The starting design was a nanobody modeled against UPF0125 protein SBBP1_490005, from unclassified Burkholderiales.

Target sequence: MSAIDRIRVTVVYALAQHQWEVPVAVEAGASVQAAIDRSGLLEALPELRSRVLEVGIFHRRCSLDAQVRDGDLIEIYRPLQIDPKQARRLRAAAKDVRRRTPAGRP

Starting nanobody: EVQLVESGGGLVQAGGSLGLSCSASGLTSSIEPMGWYRQAPGKQREFVARILDTGTTLYADTVKGRFTISRDNAKNTVYLQMNSLKPEDTAVYYCSSDTDRGEKYWGQGTLVTVSS

Residues are numbered sequentially along each chain, not by an antibody scheme. All structures and binding effects were computed, and none has been tested experimentally.

The nanobody lay across strand and helix segments of the target. Its acidic E32 (CDR1) and D53 (CDR2) formed salt bridges with target R6 and R38. Elsewhere in CDR2, L52 and T54 met the target strand around P23 and V24, R50 hydrogen-bonded to the backbone of target R38, and L58 rested on target G40, L41 and A44. Framework Y37 and F47 and CDR3 K104 gathered around target E43.

## Design 1: T54→N

Binder T54 lay against target R8, P23 and V24 and hydrogen-bonded to the P23 backbone. With asparagine there, the design came out far behind the start in the prediction. No reliable pose emerged. Asparagine is more polar and lacks threonine's β-branch, which probably made it a poor partner for the proline ring.

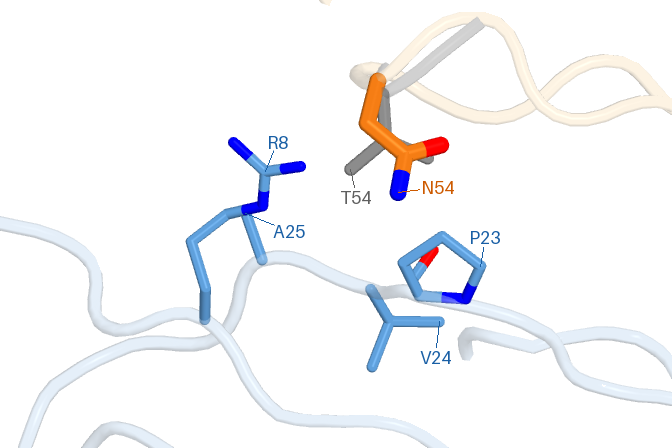
T54→N overlaid on the earlier pose near target R8, P23, V24 and A25, with the old side chain gray, the new one orange and target residues blue. Only one of the repeated predictions is pictured each time, with dashes for its possible hydrogen bonds; the text counts only contacts that most of the models share.

## Design 2: L52→N

Binder L52 made nonpolar contact with target V24 and S39. Asparagine made the nanobody much more likely to bind, by the model, and this became the running best. N52 hydrogen-bonded to the backbone of target P23, while binder T54 lost its bond there. Binder D53 traded target R38 for R8, and the backbone of binder T99 bonded to R38. A short amide probably suited the exposed strand edge better than leucine, which cannot hydrogen-bond through its side chain.

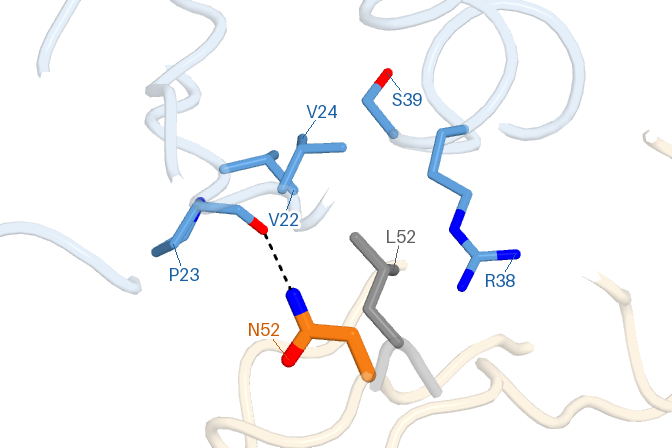
L52→N with target V22, P23, V24, R38 and S39.

## Design 3: T54→V, R101→S, K104→R

Binder T54 now only grazed target R8 and P23. In CDR3, R101 had no persistent contact and K104 paired with target E43. The triple mutant came out ahead in the prediction and was carried forward. V54 settled against target P23, R104 kept the E43 salt bridge, and S101 brushed target E27, although binder E32 lost its bridge to R38. Valine offers threonine's shape with a fully nonpolar surface, plausibly suiting proline, but the gain could not be assigned to any one mutation.

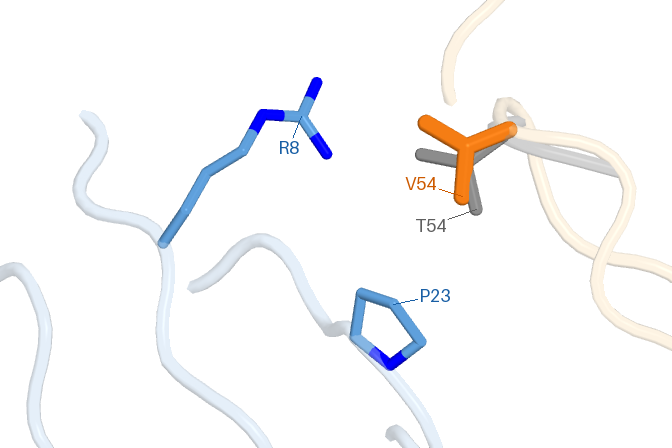
T54→V with target R8 and P23.

## Design 4: L58→D

Binder L58 covered target G40, L41 and A44. By the model, the aspartate variant was far less likely to bind than the running best. It could not be placed with confidence. This patch is small and nonpolar, so a carboxylate would probably shed water there without finding a compensating partner.

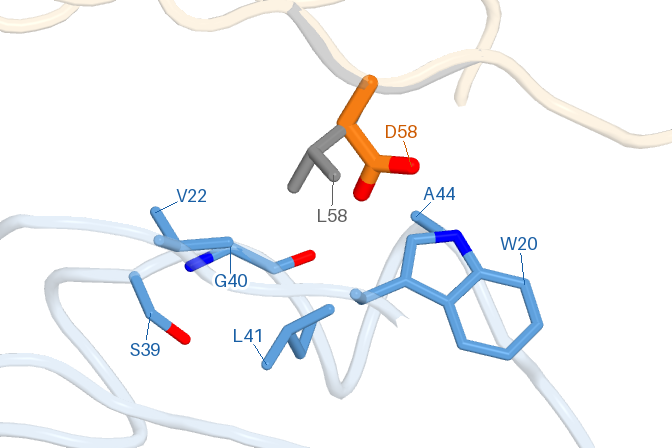
L58→D overlaid on the earlier pose near target G40, L41 and A44.

## Design 5: V54→D

Binder V54 rested on target P23. The prediction put the aspartate variant well behind the running best. D54 only skimmed target R8 and P23, and binder N52 lost its bond to the P23 backbone. The nearby arginine offered no rescue. Together with design 1, this suggested that position 54 needed a compact side chain with some nonpolar surface.

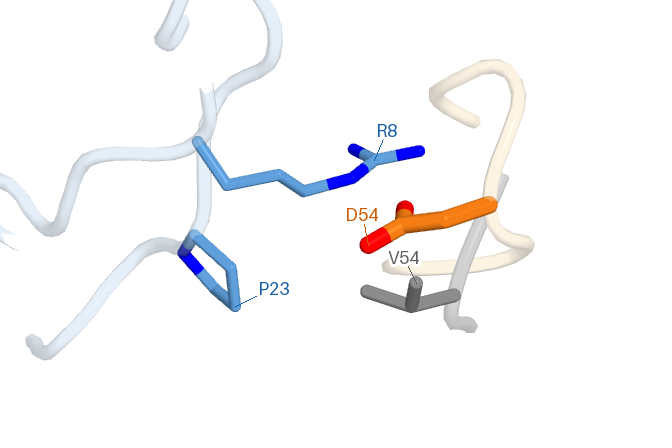
V54→D with target R8 and P23.

## Design 6: E32→S, D100→A, S101→D

Binder D100 lay against target R6 and formed a salt bridge with it, while E32 and S101 had only glancing contact with target R38 and E27, respectively. The design came out about level in the prediction, and the running best was kept. S32 and A100 touched the target lightly, and D101 made no lasting contact. The bridge from D100 thus seemed dispensable in this combination, perhaps because it was exposed to water.

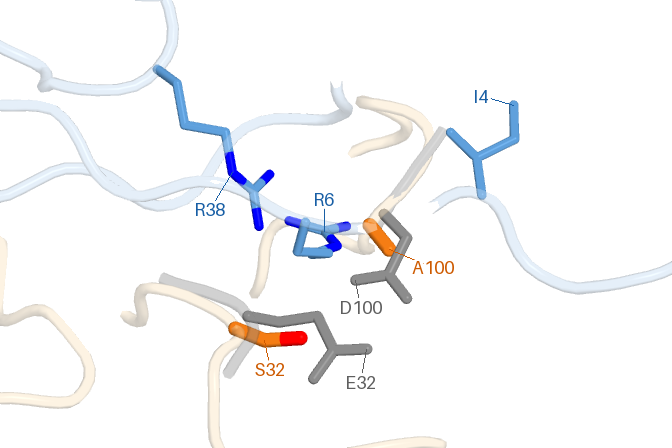
D100→A and E32→S with target I4, R6 and R38.

## Design 7: R50→I, L58→A

Binder R50 bonded to the backbone of target R38 and lay along S39 and G40, while binder L58 covered target G40, L41 and A44. Predicted binding fell far behind the running best, and no dependable pose was found. Isoleucine cannot supply arginine's hydrogen bond, and alanine would cover less of the nonpolar patch. Either loss could have been responsible.

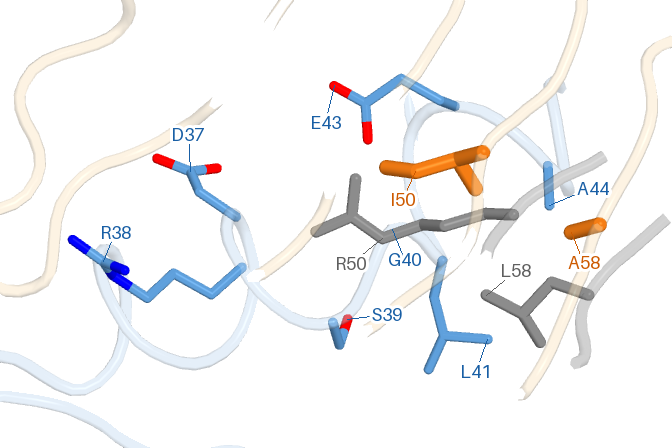
L58→A and R50→I with target R38, S39, G40, L41 and A44.

## Design 8: R104→E

Binder R104 formed a salt bridge with target E43. Reversing its charge left the nanobody much less likely to bind, by the model. The complex had no well-defined arrangement. Lysine and arginine had each paired with E43, so replacing that attraction with repulsion between carboxylates was the likely cause.

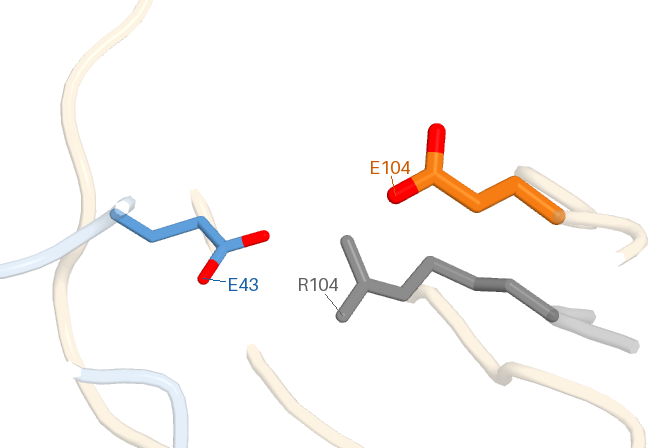
R104→E with target E43.

## Design 9: T28→I, P33→A

In CDR1, binder T28 had no regular target contact, and P33 leaned on target R38. This pair came out ahead in the prediction and became the running best. Neither new residue held a contact, but binder E32 regained salt bridges with target R6 and R38, and binder D100 exchanged its R6 salt bridge for a backbone hydrogen bond. Removing proline may have let the loop reposition E32, although the mutations were not tested separately.

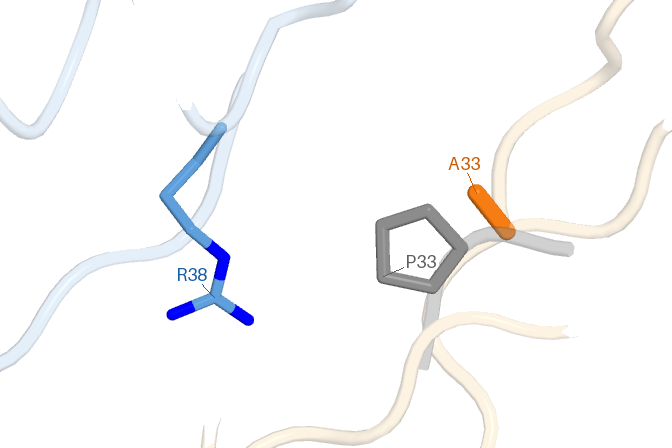
P33→A with target R38.

## Design 10: N52→M, D100→L, R104→Y

Binder N52 bonded to the backbone of target P23, D100 lay against target R6 and bonded to it through its own backbone, and R104 paired with target E43. The model rated this design far less likely to bind than the running best and gave no trustworthy pose. Methionine could not reproduce the amide's hydrogen bond, nor tyrosine the salt bridge, but the cost of each mutation remained unresolved.

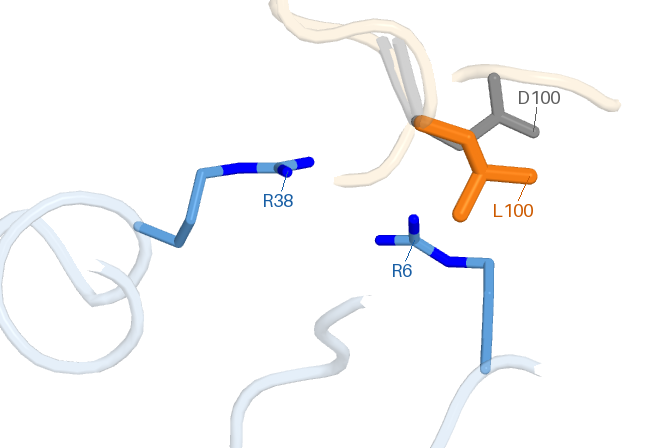
D100→L overlaid on the earlier pose near target R6 and R38.

## Design 11: N52→Y, T99→S

Binder N52 engaged the backbone of target P23, and the backbone of binder T99 bonded to target R38. The double mutant trailed the running best by a wide margin in the prediction, with its placement uncertain. Serine could in principle keep a backbone bond, so crowding by tyrosine seemed the likelier explanation, though it was not isolated.

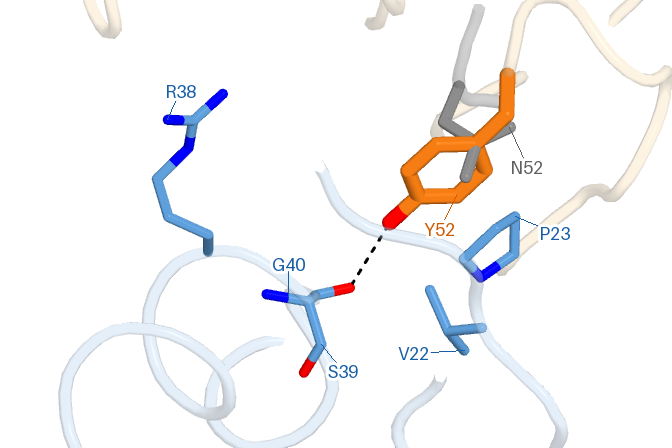
N52→Y with target V22, P23, R38, S39 and G40.

## Design 12: R50→Q, T56→S

Binder R50 reached the backbone of target R38 and lay over G40, while binder T56 sat on target V22 and P23. With these mutations, binding was much less likely, by the model. Q50 bonded to the backbone of target S39 instead and gave up G40, and S56 kept P23 but lost V22. Binder Y37 also stopped packing against target E43. The smaller side chains probably filled the interface less well, and a new bond from binder K64 to target H18 did not compensate.

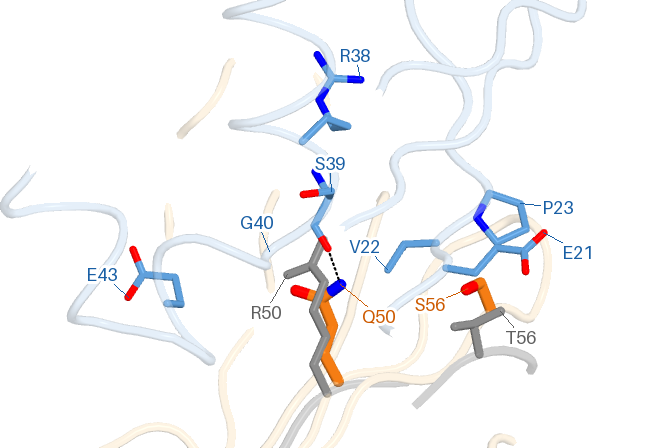
R50→Q and T56→S with target V22, P23, R38, S39 and G40.

## Design 13: N52→L, T56→Y, D100→K

Binder N52 bonded to the backbone of target P23, T56 rested on target V22 and P23, and D100 contacted target R6. The combination came out far behind in the prediction. Y56 extended to target E21 and bonded to its backbone, and K100 lay on R6 with a backbone bond to R38. However, L52 lost the P23 bond, and binder L58 lifted off target L41 and A44. The added contacts apparently mattered less than those lost, consistent with asparagine's advantage over leucine in design 2.

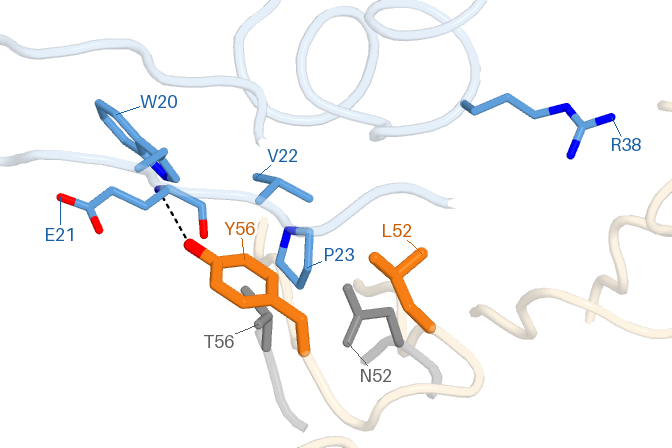
T56→Y and N52→L with target E21, V22, P23 and R38.

## Design 14: E32→L, L58→F

Binder E32 bridged to target R6 and R38, and binder L58 occupied the target patch at G40, L41 and A44. The model judged the variant much less likely to bind than the running best. Its position on the target was unresolved. Leucine removed the charge facing the arginines, and phenylalanine may have been too bulky for the patch. Since E32→S had been tolerated in design 6, when E32 made little contact, the blame remained uncertain.

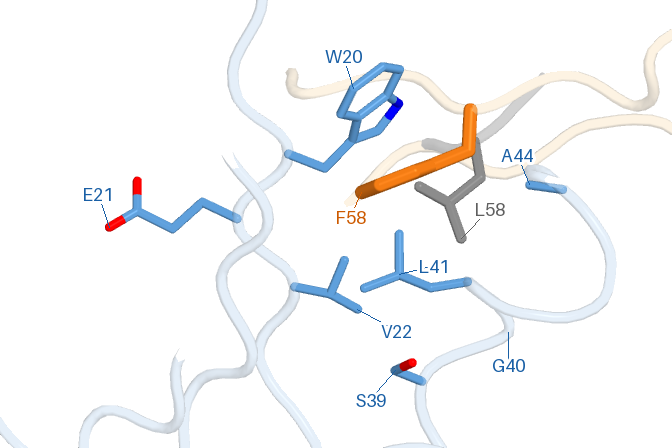
L58→F with target G40, L41 and A44.

## Design 15: R50→K

Binder R50 bonded to the backbone of target R38 and covered G40. Lysine put the design far behind the running best in the prediction. K50 kept the hydrogen bond but lost G40, and binder E32 turned from target R6 and R38 toward A25. Positive charge alone was therefore insufficient in the model. Arginine's broad, flat guanidinium group probably supplied packing that helped hold the pose.

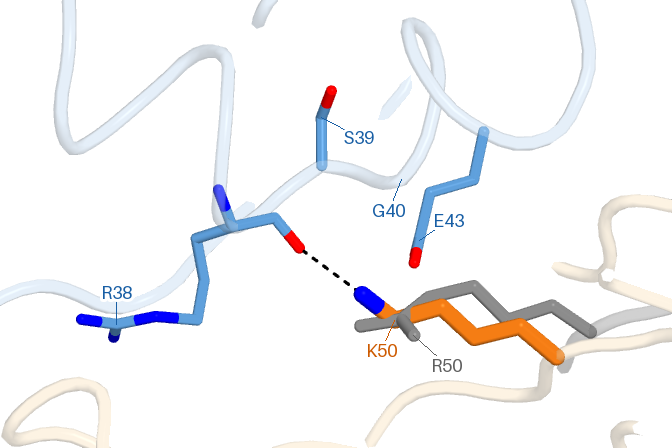
R50→K with target R38, S39, G40 and E43.

## Design 16: T56→F, L58→D

Binder T56 lay on target V22 and P23, and binder L58 on target G40, L41 and A44. This design was far less likely to bind, by the model, and yielded no credible pose. L58→D alone had done the same in design 4, so the result said little about phenylalanine at position 56.

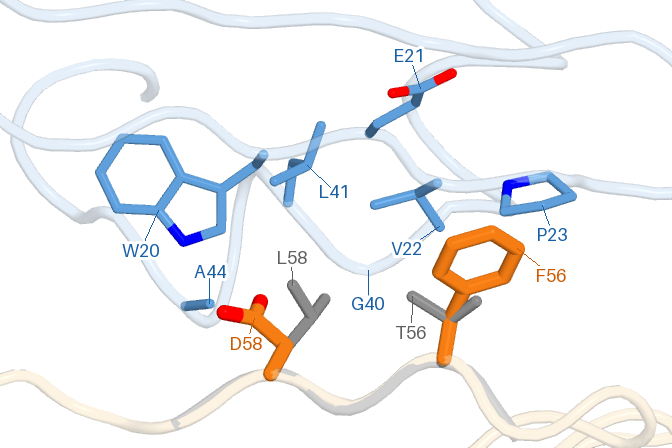
L58→D and T56→F overlaid on the earlier pose near target V22, P23, G40, L41 and A44.

## Design 17: R50→N, N52→W, Y59→I

Binder R50 and N52 bonded to the backbone of target R38 and P23, respectively, while binder Y59 just reached target A44. In the prediction, the triple mutant finished well behind the running best. No pose could be assigned confidently. Asparagine was probably too short for position 50 and tryptophan too large for position 52, though their effects could not be separated from that of Y59→I.

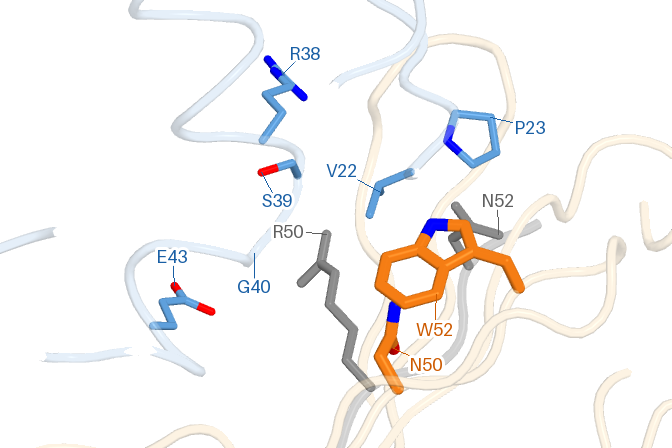
N52→W and R50→N with target V22, P23, R38, S39 and G40.

## The final design and the target's preferences

Design 9 was the best overall, carrying T28→I, P33→A, L52→N, T54→V, R101→S and K104→R. It came out far ahead of the start in the prediction, with a confidently modeled interface.

Final nanobody: EVQLVESGGGLVQAGGSLGLSCSASGLISSIEAMGWYRQAPGKQREFVARINDVGTTLYADTVKGRFTISRDNAKNTVYLQMNSLKPEDTAVYYCSSDTDSGERYWGQGTLVTVSS

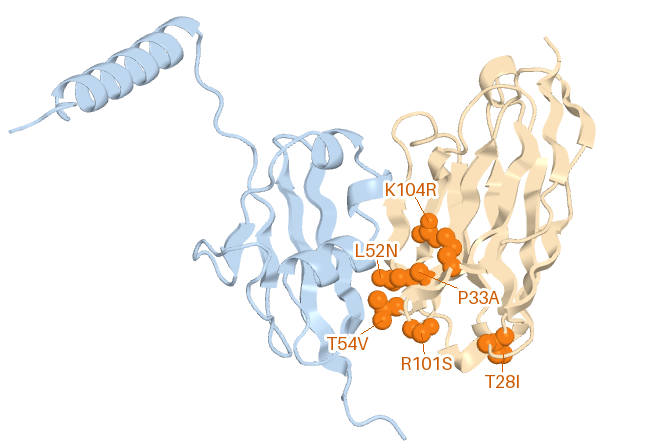
The final complex, with the target pale blue, the binder pale orange and side chains that differ from the start as orange spheres.

The predictions favored a closely fitted CDR2. At binder position 52, they preferred a short amide bonding to the backbone of target P23, flanked by compact V54 and T56 against P23 and V22. Position 50 called specifically for arginine, reaching the backbone of target R38 and covering G40. Leucine at position 58 suited the nonpolar patch of target G40, L41 and A44.

Around this core, the model favored a positive side chain at binder position 104 facing target E43, alongside framework Y37 and F47. Target R6 and R38 were met by binder E32 and the backbone of T99 and D100, although the acidic side chains there appeared less essential.

The predictions argued most directly against asparagine or aspartate at binder position 54, aspartate at 58, glutamate at 104 and lysine at 50. Bulky residues at 52 and other replacements at 50 and 58 also fared poorly, but only in combination with further mutations.